User: The target is the hemolysin expression modulator Hha from Enterobacterales.

Target sequence: MTRTDWLYKFRRIHNPDTLEKLYEHLSYTGDPAEEFVMTQAYDHRKAELATGKLFDRVPQHVWHFVK

Starting binder: SYMDYIIEELDELSKEELEIYKEALKKLIKALEKGEKDLEKVFKSVRVHKLRDGRKVVNIIGLFVFYFTQEELLNIFKDILKEVEKRLQ

Structure prediction before any mutation:
Amino acid sequence: MTRTDWLYKFRRIHNPDTLEKLYEHLSYTGDPAEEFVMTQAYDHRKAELATGKLFDRVPQHVWHFVK
Amino acid sequence: SYMDYIIEELDELSKEELEIYKEALKKLIKALEKGEKDLEKVFKSVRVHKLRDGRKVVNIIGLFVFYFTQEELLNIFKDILKEVEKRLQ
């Protein structure tokens, strides 16, 4: 799966706690070869949830609001 | 290659965005050279993810770097900084 495929998968999740739990689960059970792109999509989705906006590319200033 | 991924990301950036990465990378490189291990303390828009087997991903204001050791990360940051500086002249 690409980064974009992972992002669309995570976009089904609207609760930040649920997203974190899913990411933690996939980090244990998923394909190690996909962890880099999955982690990128996870942080991207966290940024979307923190701002209530969808992005194709997260603007640099948004990262100040991501924990 | 890994640098092909980085170059592709950098080529999409404005000069203003590149300046932000330049300053962040300079601070992170200095901290790593001094032995600082907690990059999130050095620059607030930095996040580190620990992976299954001790490998790590650092997110630097939306630029992602995959690494295993601090020495590897330092070399990667230096290479990225060179590419950023080339684009800023």

Expert: All structures and mutation effects here are computed predictions, not measurements.

User: Binder L13 grazes target R57, while binder R52 grips the target's S27–P32 stretch and salt-bridges its E35. Tell me whether the L13D, R52Q mutant gains or loses predicted affinity.

Expert: It loses a great deal of predicted affinity, so the starting binder remains the baseline. No reliable binding arrangement emerges to show which mutation is responsible.

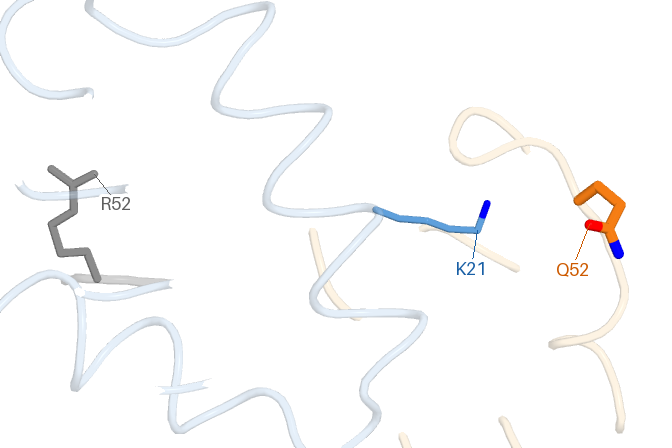
R52Q is overlaid near target K21, with the old side chain gray, the new one orange and target residues blue. Each close-up shows one of several predicted models, with close polar atoms joined by dashes; some don't hold up in repeat predictions, and the text doesn't count them.

User: Binder Y21 brushes target Q60, R47 hydrogen-bonds to the backbone of target V66 and K67, and L51 rests against target E35. Would Y21Q, R47V, L51N bind better or worse than the baseline?

Expert: Far worse, in the prediction. The binder has no dependable placement, possibly because short valine cannot replace arginine's hydrogen bonds.

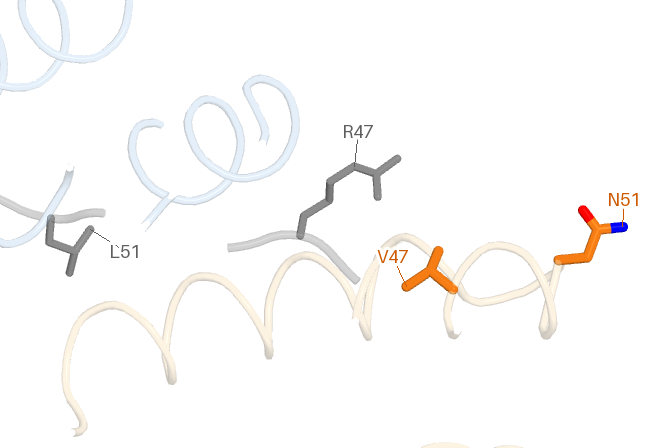
R47V and L51N are shown with the old binder overlaid on the new.

User: Binder S45 hydrogen-bonds to target H64, and F64 lies against target F36, Q40 and D43. True or false: S45D with F64D changes predicted binding very little.

Expert: False; predicted binding deteriorates. D45 touches target H64, D64 sits against target T39 and D43, and binder H49 loses its hydrogen bond to D43. Replacing an aromatic ring with a negative charge beside another plausibly hurts.

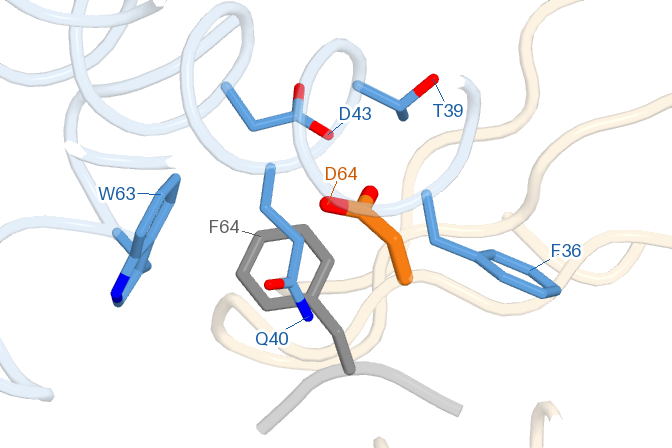
F64D is shown among target F36, T39, Q40 and D43.

User: Binder E17 salt-bridges target R57, R52 holds the target's S27–P32 stretch, and N59 hydrogen-bonds to target D43. Does E17T, R52L, N59Y favor binding or disfavor it?

Expert: It strongly disfavors modelled binding, leaving no trustworthy complex. Removing these polar partners together may be too costly.

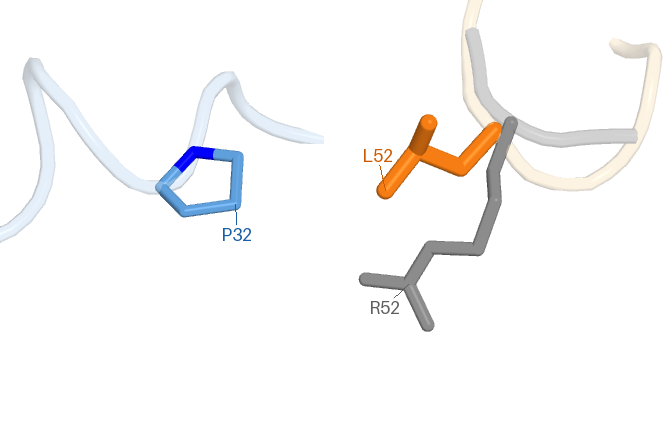
R52L is overlaid near target P32.

User: Binder R55 skims target P32, I61 meets target Q60 and W63, and F66 meets target F36. Tell me whether R55K, I61L, F66L gains or loses predicted affinity.

Expert: Predicted affinity falls sharply. The mutations are chemically mild, and the placement is too uncertain to explain the loss.

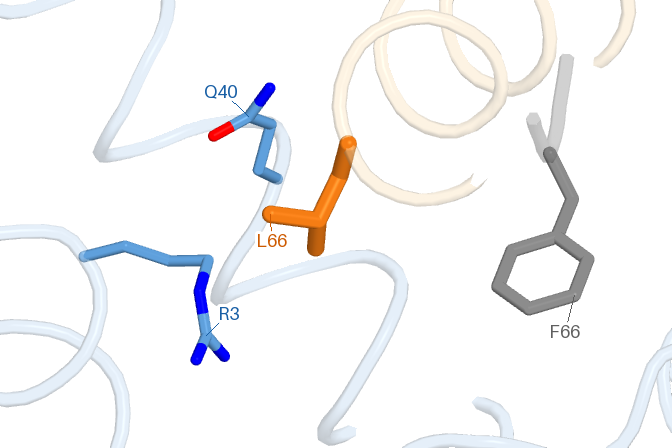
F66L is overlaid near target R3 and Q40.

User: Binder L13 and Y21 lightly touch target R57 and Q60 respectively, and I61 leans on target Q60 and W63. Would L13F, Y21I, I61L bind better or worse?

Expert: Better, as predicted, and this becomes the baseline. F13 presses against target R57, I21 grazes target Q60, and L61 keeps contact with that glutamine, although binder R52 loses its salt bridge. An aromatic face against arginine may help, but no mutation is tested alone.

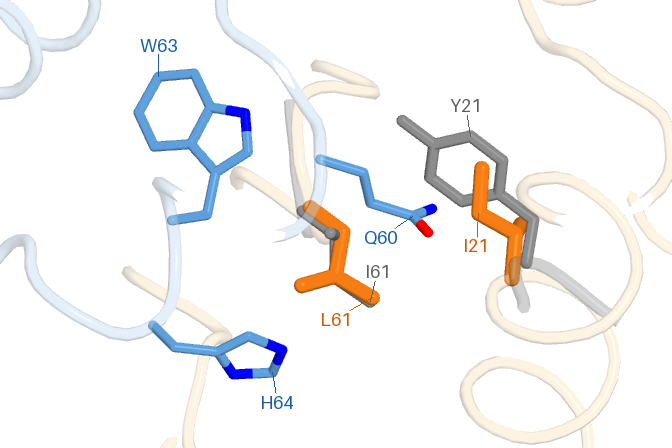
I61L and Y21I are shown with target Q60, W63 and H64.

User: Binder F64 contacts target F36, Q40 and D43, while V65 only just reaches target F36. True or false: F64Y with V65Y changes predicted binding very little.

Expert: False; predicted binding deteriorates greatly. Y64 keeps its neighbors and adds a hydrogen bond to target D43, while Y65 stays marginal. These contacts don't explain the drop.

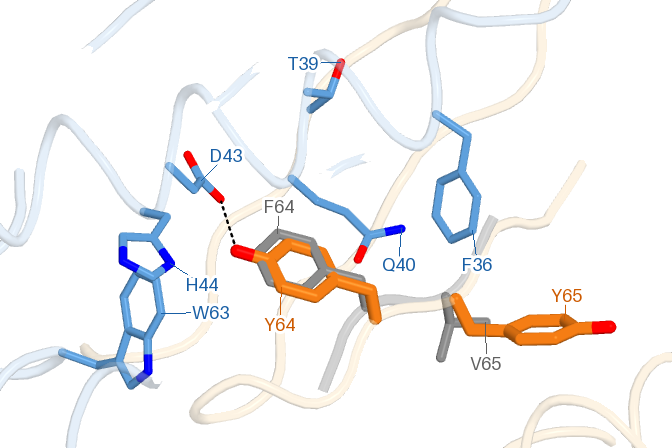
F64Y and V65Y are shown near target F36, Q40 and D43.

User: Binder I20 touches target Q60, and L74 has no steady target partner. Binder H49 nestles against target T39 and Y42 and hydrogen-bonds to D43. Does I20E, H49R, L74I favor binding or disfavor it?

Expert: Neither, the prediction suggests, so the baseline stays. R49 salt-bridges target D43 but approaches the target's positive K46, and E20 hardly reaches target Q60. Gains and losses may cancel.

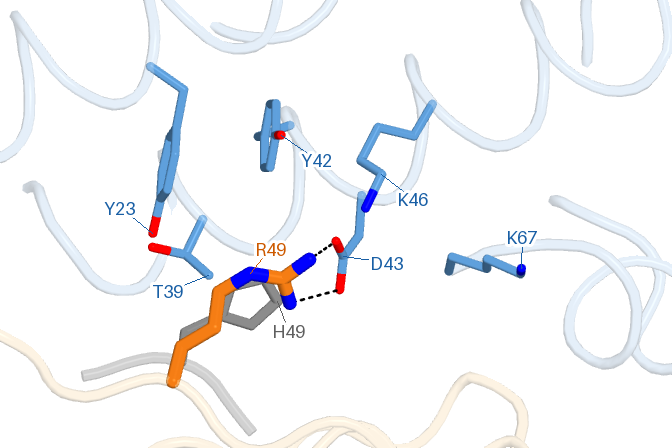
H49R is shown among target Y23, Y42, D43 and K46.

User: Binder E12 brushes target R57, and S45 hydrogen-bonds to target H64. Tell me whether E12K with S45G gains or loses predicted affinity.

Expert: It gains predicted affinity, and both mutations carry forward. K12 remains peripheral, G45 gives up the hydrogen bond, and binder E9 loses its salt bridge to target R3. However, binder K44 now meets target H64, and binder R47 salt-bridges target D43. Glycine may let the loop settle differently, though lysine's share is unknown.

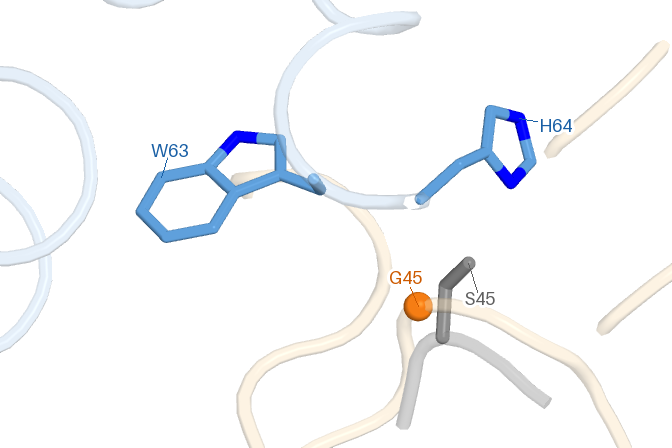
S45G is shown beside target W63 and H64.

User: Binder E9 now lacks a steady partner, and K12 skims target R57. Binder R47 engages target D43, W63 and the V66–K67 backbone. Would E9D, K12T, R47K bind better or worse?

Expert: Neither; modelled binding is about the same, and the baseline stands. D9 and T12 stay peripheral, while K47 only rests against target K67. The contacts don't reveal why losing arginine's network costs so little.

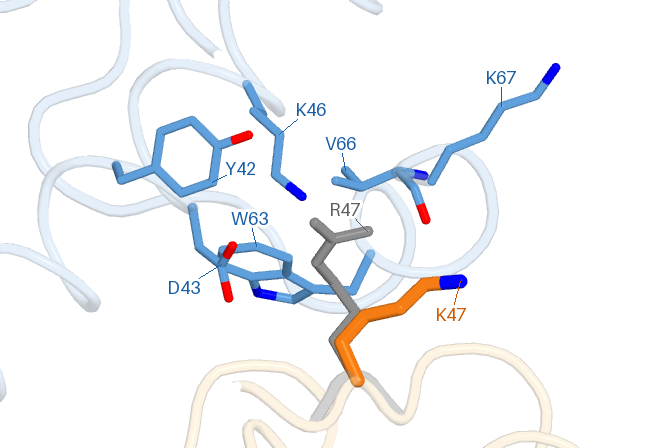
R47K is shown with target D43, W63, V66 and K67.

User: Binder R47 holds that same network, G62 grazes target W63, and Y67 has no lasting target contact. True or false: R47K, G62L, Y67K changes predicted binding very little.

Expert: False; predicted binding deteriorates severely, with no credible arrangement. Since R47K is tolerated in the previous mutant, suspicion falls on G62L or Y67K, which might disturb the binder's own loop or sheet.

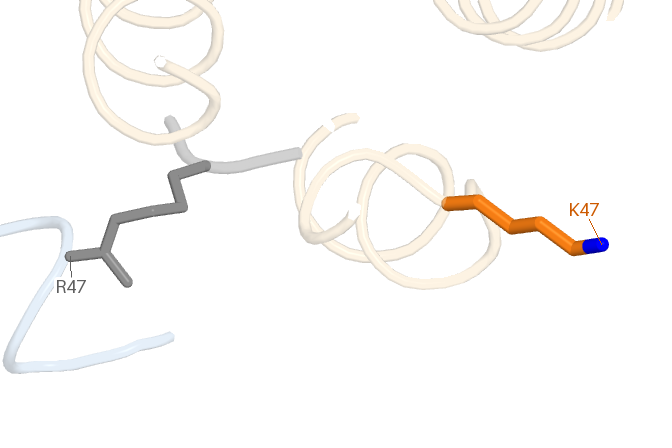
R47K is shown with the old binder superimposed on the new.

User: Binder I20 sits against target Q60, and L51 against target E35. Does I20V with L51R favor binding or disfavor it?

Expert: Neither, it seems from the prediction, and they aren't kept. V20 retains its contact, while R51 salt-bridges target E35 and hydrogen-bonds to target Y23 and S27. Binder R52 and R55 lose hydrogen bonds, perhaps offsetting that.

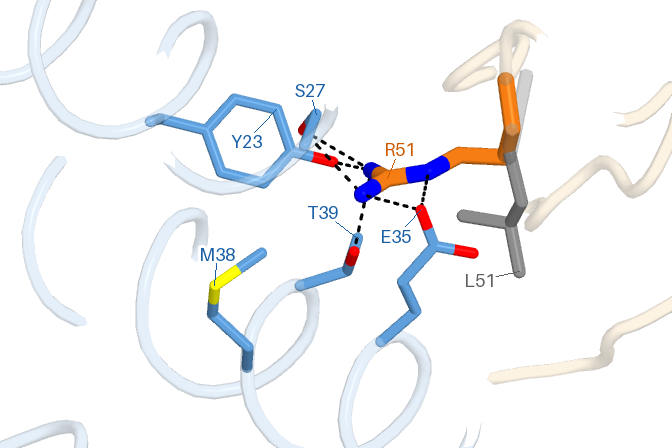
L51R is shown near target Y23, S27 and E35.

User: Binder F64 and F66 both touch target F36, with F64 also meeting target Q40 and D43. Tell me whether F64Y with F66L gains or loses predicted affinity.

Expert: It gains predicted affinity and becomes the baseline. Both residues keep those contacts, Y64 hydrogen-bonds to target Q40's backbone, and binder E9 regains target R3. A smaller neighbor may help tyrosine fit. Each mutation also appears in a mutant predicted to be far worse, so context apparently matters.

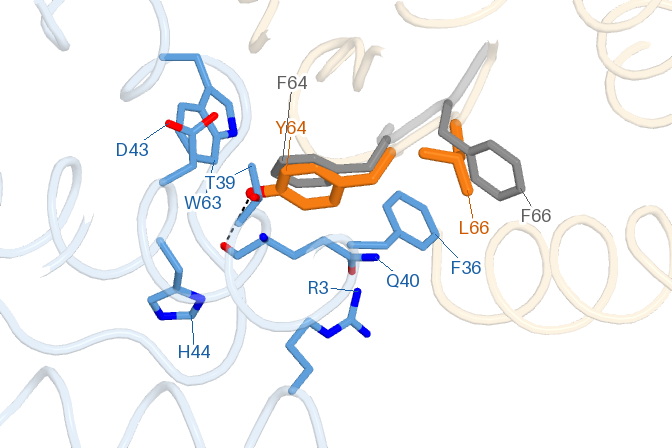
F64Y and F66L are shown around target F36, Q40 and D43.

User: Binder V57 contacts target F36 and T39, L61 contacts target Q60 and W63, and L66 contacts target F36. Would V57L, L61H, L66F bind better or worse?

Expert: It is expected to bind far worse. The mutated positions keep their partners and H61 adds a backbone hydrogen bond with target W63, but binder Y5 loses target F36 and E9 loses its salt bridge. Larger side chains may crowd the F36 patch, or histidine may suit its site poorly.

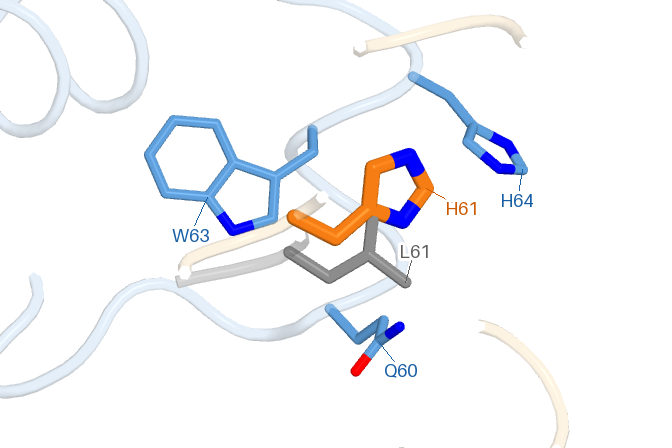
L61H is shown beside target Q60, W63 and H64.

User: Binder Y5 leans on target F36, and G45 brushes target W63 and H64. True or false: Y5D with G45D changes predicted binding very little.

Expert: False; predicted binding weakens. D5 has no steady partner, and although D45 meets target H64, binder R47 loses target D43 and W63. Lost aromatic packing and a less flexible loop could both contribute.

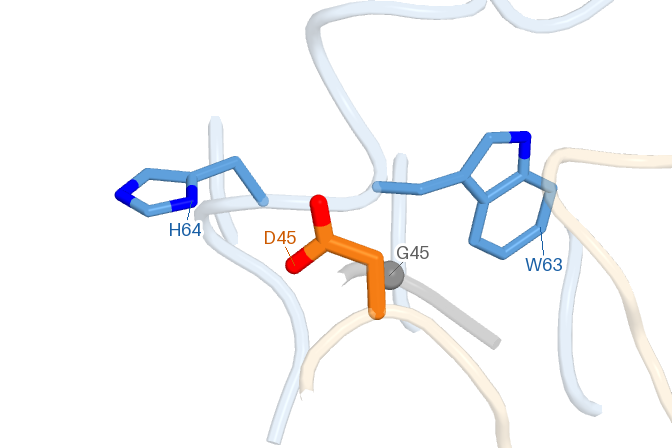
G45D is shown next to target W63 and H64.

User: Binder E9 salt-bridges target R3, and R52 hydrogen-bonds to the backbone of target S27, Y28 and G30. Does E9Q with R52V favor binding or disfavor it?

Expert: Neither, by the prediction, so the baseline holds. Q9 loses the salt bridge, V52 lies against target S27 and Y28, and binder Y5 gains a hydrogen bond to target Q40. These contacts may compensate for the lost polar ones.

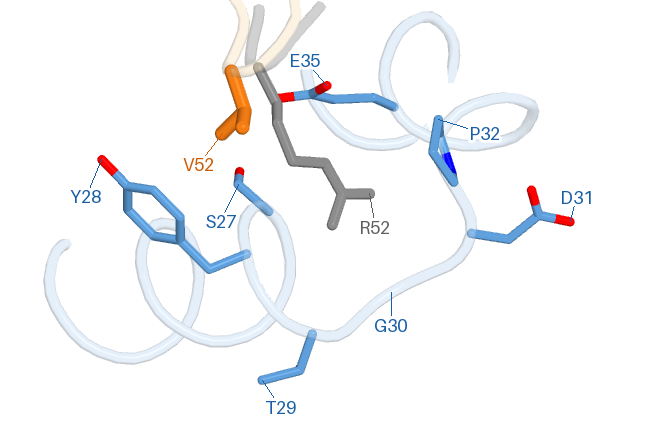
R52V is shown with target S27, Y28, P32 and E35.

User: Which design is best overall, and what does this target want?

Expert: The best carries E12K, L13F, Y21I, S45G, I61L, F64Y and F66L, and is predicted to bind far better than the start.

Its sequence: SYMDYIIEELDKFSKEELEIIKEALKKLIKALEKGEKDLEKVFKGVRVHKLRDGRKVVNILGLYVLYFTQEELLNIFKDILKEVEKRLQ

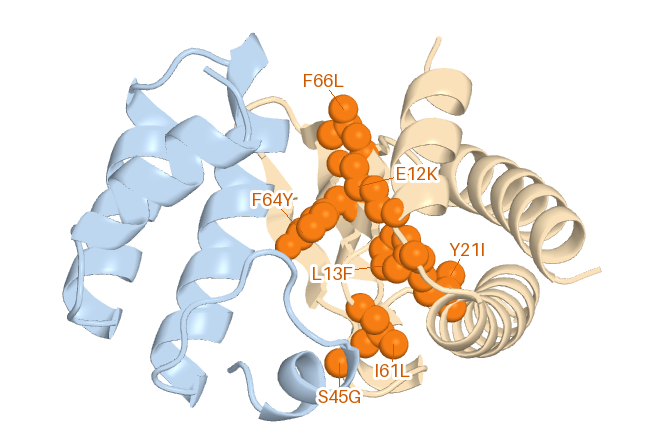
The final complex shows the target in pale blue and the binder in pale orange, with mutated side chains as orange spheres.

The predictions favor hydrophobic cover for target F36, from binder Y5, V57, Y64 and L66, with aromatics at 5 and 64 and moderate bulk at 57 and 66. Target D43 suits hydrogen-bonding or positive partners, supplied by binder R47, H49 and N59. Aliphatic binder I20 and L61 meet target Q60, with L61 also reaching W63, while acidic binder E17 pairs with target R57.

Binder positions 9, 20, 47, 49, 51 and 52 accept some substitutions with little predicted change, so an extra salt bridge need not help. Because the mutations come in groups, the warnings are tentative: the predictions favor keeping glycine at binder 45 and 62, and avoiding aspartate at 5, 45 and 64, added bulk at 65, and the removal of several polar contacts across the interface at once.